# Nanobody substitutions against a Piscirickettsiaceae Sel1 repeat protein

Target, a Sel1 repeat protein or one domain of it: MLALPLQTRASSLQAGVDAFADKDYAQAFKIFKHRSLQGDAIAQFGLAKMYRQGLGMPTDFSKALKWYQKAAQQNYAVAMSHLGEMYEQGLGVQANTETARNWYRMACSNRCSDGCRHLKRLDQTIGH

Starting nanobody (VHH): EVQLVESGGGLVQAGGSLRLSCVASGIVSSLNYMAWYRQPPGNERDWVATIEGDKTDYADSVKGRFTVSRDNAKNTLYLQMNSLEPEDTATYYCWDYDRDIWGQGTLVTVSS

Co-folded model of the target and the binder:
């Protein structure tokens, strides 16, 4: 088996995703932070997930919200569904079911099945 | 409750071909950022290929020989492996980046 050569660009998105998959969270954070500042939605989602779950760092819901919002602004629909969950549960923000529903609706409209499922669950519970 | 199940592994002669499948079960209406990894016997897991939307990317060692694709109607990811070499012997795993879930793997053995 061959390791990647040292002259391979270590800051590529794929290198960050690979580090995340290997649970090398120090390397994943370094690459995802760099790519997120350049506007890479996949890296922004990865970084947000790391902050939400405390992967390689303490949990920080405020930073998770920030990076999920940036990914969502680029139509990363799974990030919209996660924002919905955070507003529903009050993670890093005051809980707000109507804001959560709006995020789930946006995720569903962007073909994220998780968003559609959450929206349906809320509509059945609250009566809409 | 999403599960990933790989299949299609087996014993093949060098120069041969195999097609691996990864089926997502549970409440899944679409797959997005998916990847294939492999773990050779006694070694670390290595990245093989990634698919995101219409974009694909490959490790240098498999480029030109392997093709990743998907069938969204079946929630299935494929890895077509051609011109197989003994160095391709490994357990192959599929991985869902968004959900951070792994399949249990399918063994590919390439004999000389």
């Amino acid at each position: 088996m061959l390791a990647l050569p040292l002259q391979t660009r270590a800051s590529s998105l794929q290198a960050g995703v690979d580090a995340f998959a290997d649970k090398d969270y120090a390397q994943a954070f370094k690459i995802f932070k760099h790519r997120s500042l350049q506007g890479d939605a996949i890296a922004q989602f990865g970084l947000a997930k790391m902050y939400r779950q405390g992967l390689g760092m303490p949990t920080d819901f405020s930073k998770a919200l920030k990076w999920y919002q940036k990914a969502a602004q680029q139509n990363y629909a799974v990030a919209m569904s996660h924002l919905g969950e955070m507003y529903e549960q009050g993670l890093g923000v005051q809980a707000n079911t109507e804001t959560a529903r709006n995020w789930y609706r946006m995720a569903c409209s962007n073909r994220c099945s998780d968003g559609c499922r959450h929206l349906k669950r809320l509509d059945q519970t609250i009566g809409h | 409750e999403v599960q990933l199940v790989e299949s299609g592994g087996g014993l093949v002669q060098a120069g041969g071909s195999l097609r691996l499948s990864c089926v997502a079960s549970g409440i899944v209406s679409s797959l997005n950022y998916m990847a294939w990894y492999r773990q050779p016997p006694g070694n670390e897991r290595d990245w093989v290929a990634t698919i995101e939307g219409d974009k694909t990317d490959y490790a240098d060692s498999v480029k030109g020989r392997f093709t990743v694709s998907r069938d969204n109607a079946k929630n299935t990811l494929y890895l077509q492996m051609n011109s197989l070499e003994p160095e391709d012997t490994a357990t192959y795993y599929c991985w869902d980046y968004d959900r951070d879930i792994w399949g249990q793997g399918t063994l590919v053995t390439v004999s000389s």

The site is largely helical. The target's Val17, Phe20, Phe32, Ile42 and Phe45 form a hydrophobic patch, bordered by polar residues including Gln14, Asp18, Lys49 and Tyr76, with Arg111 to Arg117 farther along. Numbering is sequential along each chain rather than by an antibody scheme, and all substitutions are in the binder. Every structure and binding outcome here is computed, not measured.

## Trial 1: Thr50Ile + Arg99Phe + Asp100Asn

Thr50 in CDR2 hydrogen-bonds to target Gln14. In CDR3, Arg99 grazes target Ser113 and Asp114, and Asp100 rests against target Phe20.

These substitutions are predicted to reduce affinity greatly. No reliable pose emerges. Losing Thr50's hydroxyl or the positive charge near target Asp114 could each contribute.

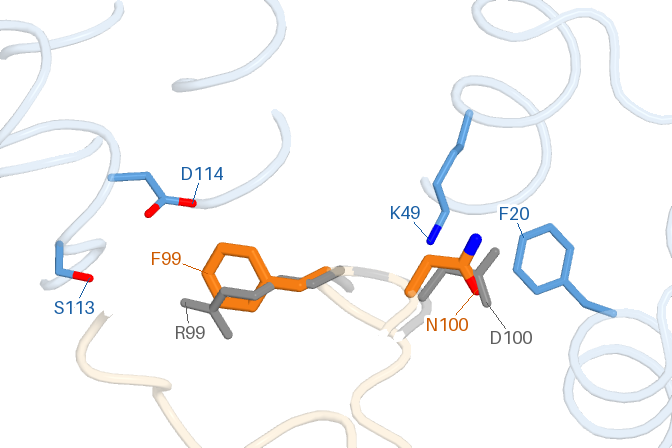
Asp100Asn and Arg99Phe overlaid on the earlier pose near target Phe20, Ser113 and Asp114, with old side chains gray, new ones orange and target residues blue. Here and below, any dashes link polar atoms that lie close in one sampled model; the description keeps to bonds found in a majority of the models.

## Trial 2: Ile27Val + Asp98Ser

Ile27 in CDR1 lies against target Arg117. Asp98 in CDR3 contacts target Phe45 and Val78 and hydrogen-bonds to target Tyr76.

Adding this pair should make modelled binding much weaker. The complex is too uncertain to read. Both side chains shrink, and serine may be a poor substitute for a carboxylate at 98.

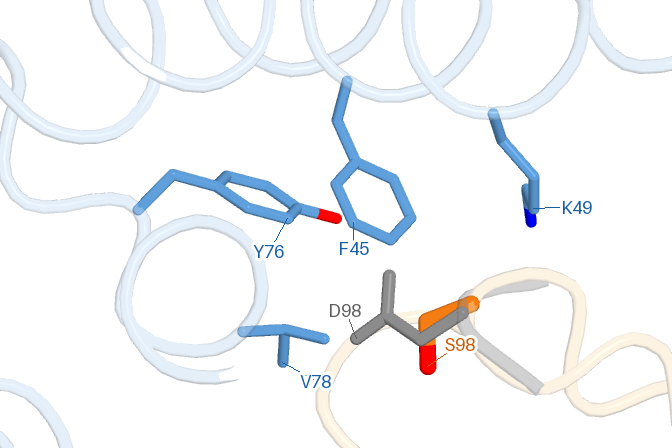
Asp98Ser overlaid on the earlier pose, with target Phe45, Lys49, Tyr76 and Val78.

## Trial 3: Ser30Trp + Asn32Val + Thr50Gln

In CDR1, Ser30 brushes target Arg111 and Asn32 hydrogen-bonds to target Tyr76. Thr50 bonds to target Gln14.

The variant is dropped, as it is predicted to bind worse. Trp30 settles against target Arg111, but Val32 and Gln50 only skim their neighbours. The added packing probably fails to repay the lost hydrogen bonds.

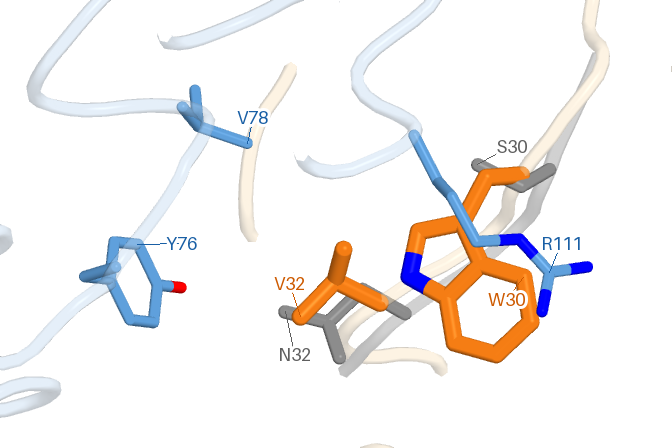
Ser30Trp and Asn32Val with target Tyr76, Val78 and Arg111.

## Trial 4: Tyr97Phe + Asp98Glu

Tyr97 in CDR3 sits in the target's hydrophobic patch, hydrogen-bonding to the backbone of target Ile42 and Gly46 and, through its own backbone, to target Lys49. Asp98 bonds to target Tyr76.

These substitutions enhance predicted affinity, and both carry forward in the best design so far. Phe97 gives up tyrosine's hydrogen bonds but stays against target Val17, Phe20, Phe32 and Phe45. Glu98 keeps the Tyr76 bond and takes over the backbone bond to Lys49, while binder Ser29 gains a bond to target Asp114. A plain ring may suit this greasy pocket better than a buried hydroxyl, though neither substitution is tested alone.

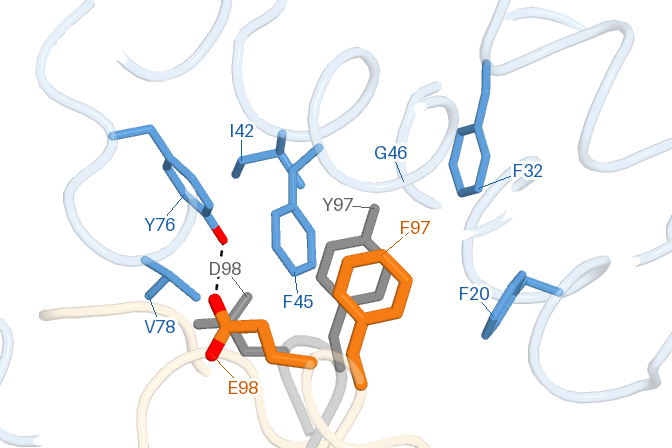
Tyr97Phe and Asp98Glu with target Phe20, Phe32, Phe45 and Tyr76.

## Trial 5: Phe97Tyr + Arg99Pro + Asp100Asn

Phe97 occupies the hydrophobic patch, Arg99 now forms a salt bridge with target Asp114, and Asp100 touches target Phe20.

Adding these substitutions is expected to weaken binding. Tyr97 regains its bonds, Asn100 bonds to target Tyr25 and the Phe20 backbone, and binder Glu98 engages target Lys49 and His82. However, Pro99 cannot keep the salt bridge, and binder Ser29 loses its bonds to target Ser113 and Asp114. Those losses may outweigh the gains.

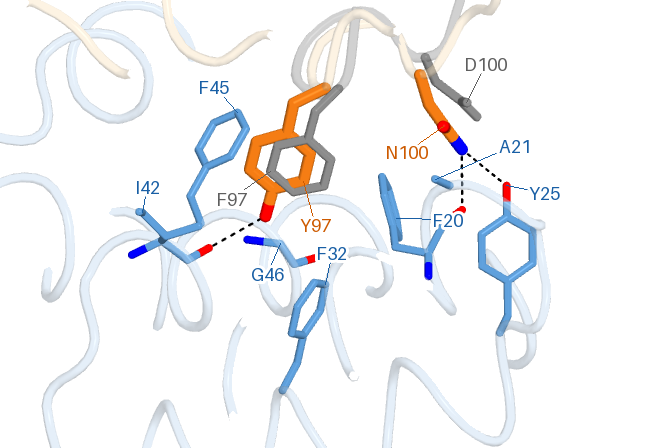
Phe97Tyr and Asp100Asn with target Phe20, Tyr25, Ile42 and Gly46.

## Trial 6: Glu98Asp + Asp100Leu

Glu98 contacts target Phe45 and Val78 and hydrogen-bonds to target Lys49 and Tyr76. Asp100 rests against target Phe20.

This variant is set aside, with far worse predicted binding and no dependable pose. The starting design accommodates Asp98, so suspicion falls more on Leu100, which offers no polar group near target Lys49.

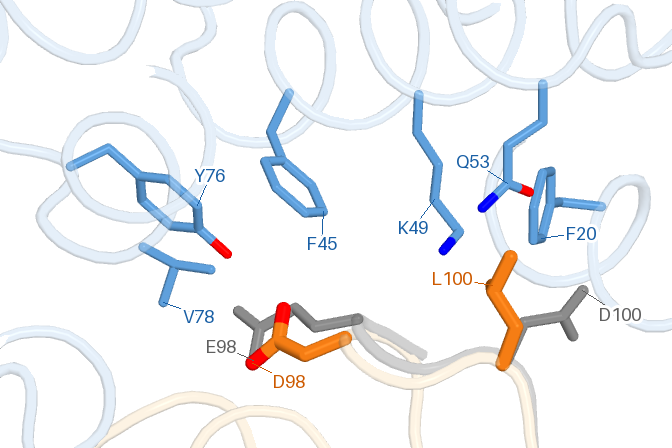
Glu98Asp and Asp100Leu overlaid on the earlier pose, with target Phe20, Phe45, Lys49 and Tyr76.

## Trial 7: Phe97Tyr + Glu98Asp + Asp100Ser

Phe97 fills the hydrophobic patch, Glu98 bonds to target Lys49 and Tyr76, and Asp100 touches target Phe20.

The substitutions sharply reduce predicted affinity, and the binder cannot be placed with confidence. This is simply the starting design with Asp100Ser, which suggests that serine is inadequate beside target Phe20 in that background.

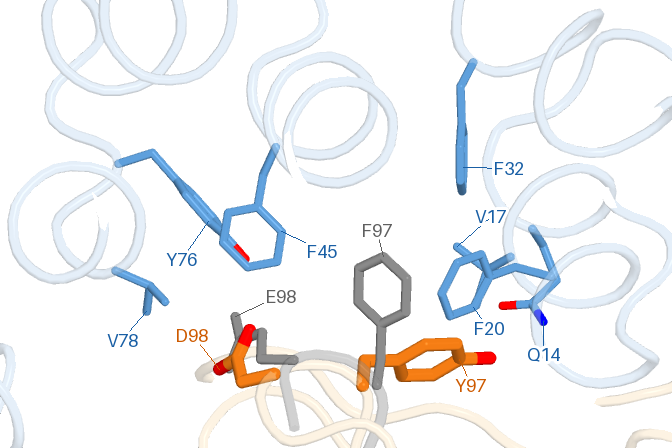
Phe97Tyr and Glu98Asp overlaid on the earlier pose, with target Phe20, Phe32, Phe45 and Tyr76.

## Trial 8: Ser29Arg + Trp95Phe

Ser29 in CDR1 hydrogen-bonds to target Ser113 and Asp114 and touches target Arg117. Trp95 in CDR3 covers target Val17, Phe20 and Ala21.

Adding this pair should make computed binding far weaker. Arg29 only grazes Ser113, and Phe95 no longer reaches Val17. Binder Glu98 also loses its bond to target Lys49, while binder Asp57 gains a salt bridge to target Arg9. Arginine may be too bulky for its slot, and phenylalanine too small.

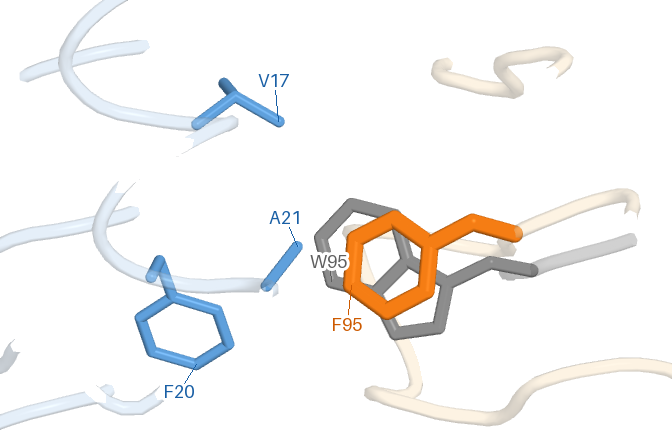
Trp95Phe with target Val17, Phe20 and Ala21.

## Trial 9: Ser29Asn + Tyr33Gly

Ser29 bonds to target Ser113 and Asp114. Tyr33 in CDR1 hydrogen-bonds to target Gln14 and lies against target Val17 and Ile42.

The variant is dropped, since predicted binding is much worse and its placement uncertain. Glycine presumably uncovers the edge of the hydrophobic patch, and asparagine may crowd position 29.

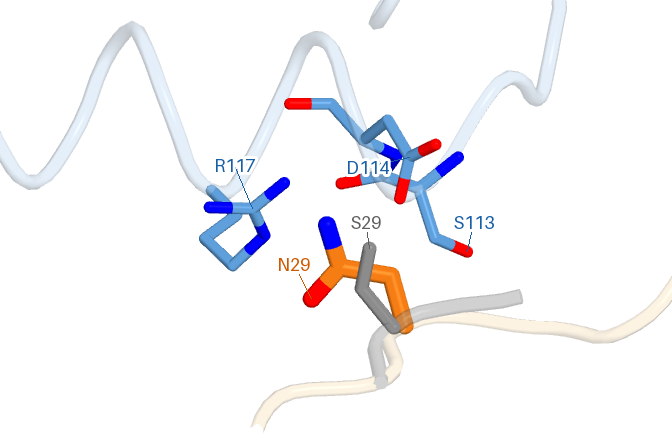
Ser29Asn overlaid on the earlier pose, with target Ser113, Asp114 and Arg117.

## Trial 10: Ser30Thr + Phe97Leu

Ser30 touches target Ser113, and Phe97 sits among target Val17, Phe20, Phe32 and Phe45.

These substitutions are predicted to lower affinity greatly, leaving no trustworthy pose. Leucine is hydrophobic but lacks the flat ring this aromatic pocket seems to prefer. Threonine's extra methyl could also contribute.

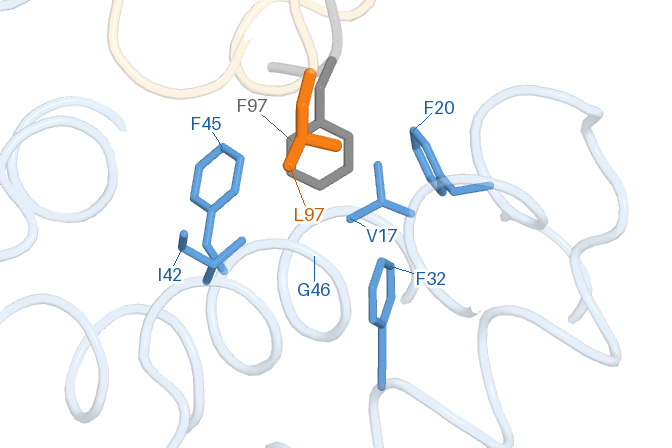
Phe97Leu with target Val17, Phe20, Phe32 and Phe45.

## Trial 11: Ile27Leu + Tyr33Trp + Phe97Met

Ile27 now only brushes target Arg117. Tyr33 contacts target Gln14, Val17 and Ile42, next to Phe97 in the patch.

Adding these substitutions is expected to make binding much weaker. The model cannot settle on a complex. Position 97 again loses its ring, and tryptophan at 33 may be too large, but the effects cannot be separated.

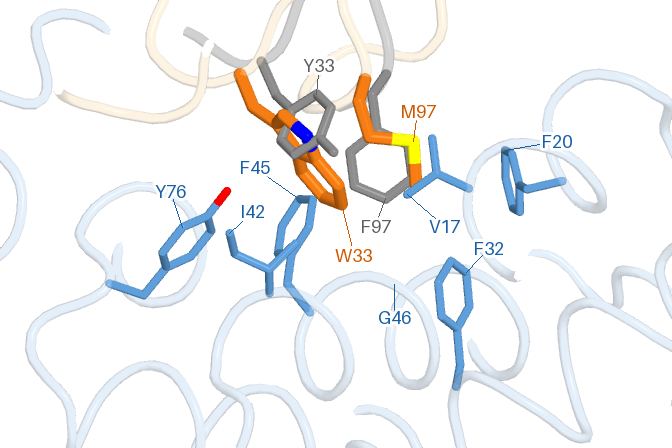
Phe97Met and Tyr33Trp with target Val17, Phe20, Ile42 and Phe45.

## Trial 12: Glu52Asp + Glu98Asp + Asp100Asn

Glu52 in CDR2 lies against target Ile42. Glu98 bonds to target Lys49 and Tyr76, and Asp100 touches target Phe20.

The variant is a keeper, predicted to bind better, and becomes the best design so far. Asp52 now hydrogen-bonds to target Tyr76. Asp98 forms a salt bridge with target Lys49 and a hydrogen bond to target His82, despite lying near the like-charged target Asp114. Asn100 stays against Phe20. Binder Tyr33 and Thr50 lose their bonds to target Gln14, and Phe97 leaves target Val17.

The short acids seem to divide the polar partners well, and neutral Asn100 may ease crowding of negative charge. Glu98Asp and Asp100Asn also appear in losing variants, so the credit belongs to the combination.

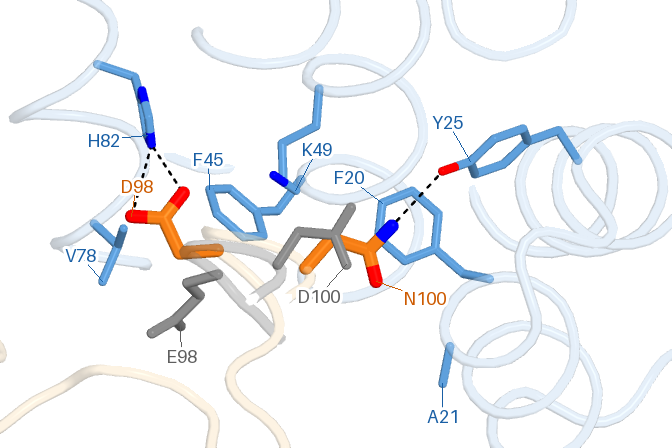
Glu98Asp and Asp100Asn with target Phe20, Phe45, Lys49 and His82.

## Trial 13: Asn32Val + Asp52Leu

Asn32 now only skims target Val78 and Asp114, while Asp52 hydrogen-bonds to target Tyr76.

The substitutions reduce predicted affinity. Val32 nestles against target Tyr76 and Val78, and Leu52 against target Ile42. The Tyr76 bond disappears, as does binder Asp98's salt bridge to target Lys49. Nonpolar contact apparently does not replace these polar links.

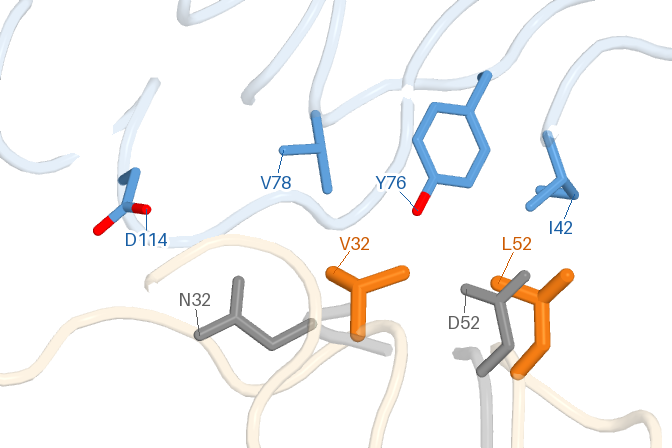
Asn32Val and Asp52Leu with target Ile42, Tyr76 and Val78.

## Trial 14: Tyr33Lys + Asp52Glu + Asp54Tyr

Tyr33 covers target Val17 and Ile42. In CDR2, Asp52 bonds to target Tyr76 and Asp54 forms a salt bridge with target Arg111.

Adding these substitutions should make modelled binding far weaker. No credible pose results. Lysine would bring charge to a hydrophobic surface, and tyrosine cannot keep the salt bridge. Earlier designs tolerate Glu52, making it the less likely cause.

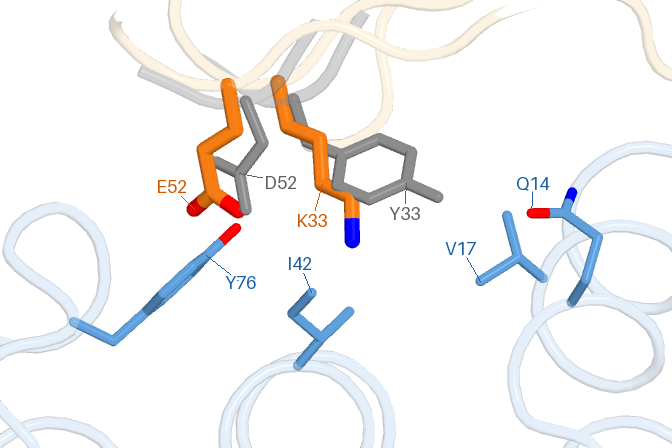
Tyr33Lys and Asp52Glu overlaid on the earlier pose, with target Val17, Ile42 and Tyr76.

## Trial 15: Ser30Glu + Leu31Ile + Asn100Ser

Ser30 hydrogen-bonds to target Ser113 and the Arg111 backbone. Leu31 in CDR1 rests against target Arg111 and Cys112, and Asn100 against target Phe20.

The variant is dropped for worse predicted binding. Glu30 merely grazes Ser113, and Ile31 loses Cys112. Ser100 bonds to target Lys49, while binder Asp98 loses its salt bridge there. Bonds to target Gln14 return, but probably do not offset the looser CDR1 fit and the lost bridge.

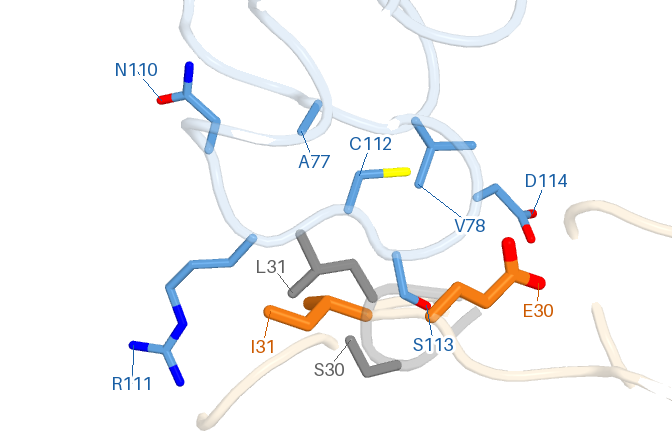
Leu31Ile and Ser30Glu with target Arg111, Cys112 and Ser113.

## Trial 16: Leu31Tyr + Asn100Leu

Leu31 contacts target Arg111 and Cys112, and Asn100 contacts target Phe20.

These substitutions greatly reduce predicted affinity, and the pose is unresolved. Leu100 again accompanies a large loss, suggesting that this position prefers a polar group, although tyrosine may also overfill position 31.

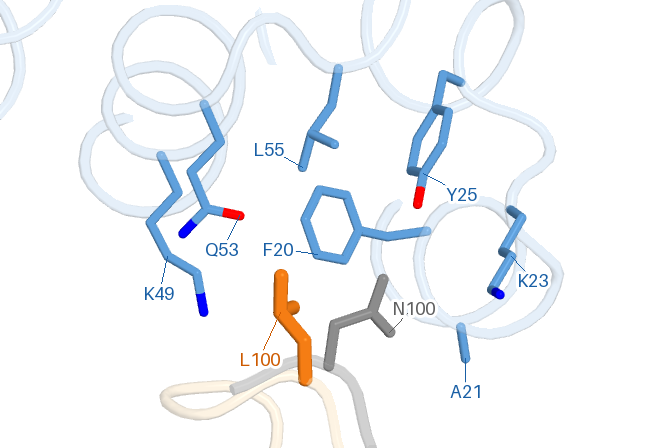
Asn100Leu overlaid on the earlier pose, with target Phe20, Tyr25 and Lys49.

## The resulting design

The best design overall comes from trial 12 and carries Glu52Asp + Tyr97Phe + Asp100Asn, with position 98 back at aspartate. It is predicted to bind far better than the start, with a confidently modelled interface.

Final sequence: EVQLVESGGGLVQAGGSLRLSCVASGIVSSLNYMAWYRQPPGNERDWVATIDGDKTDYADSVKGRFTVSRDNAKNTLYLQMNSLEPEDTATYYCWDFDRNIWGQGTLVTVSS

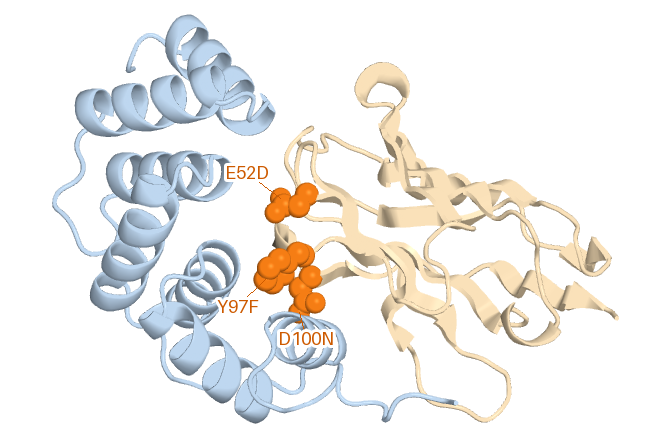
The whole final complex, with the target pale blue, the binder pale orange and side chains that differ from the start as orange spheres.

## What this target wants

The predictions favor aromatic cover for the target's hydrophobic patch: binder Phe97 against Phe20, Phe32 and Phe45, Trp95 over Val17, Phe20 and Ala21, and Tyr33 against Val17 and Ile42.

Around that core, they favor short acids, with binder Asp98 meeting target Lys49 and His82, Asp52 meeting target Tyr76, and Asp54 meeting target Arg111. Binder Asn100 suits the rim beside target Phe20. Small Ser29 and Ser30, together with Leu31, fit CDR1 against the target's Arg111 to Asp114 stretch. The unchanged framework adds Tyr37 at target Asp18, Trp47 at Gln14 and Trp102 at Ala21.

The predictions disfavor non-aromatic residues at binder positions 33 and 97, a smaller ring at 95, larger side chains at 29 and 30, leucine or serine at 100, and trading polar links for nonpolar contact. Since substitutions come in groups, these preferences are inferences from combinations.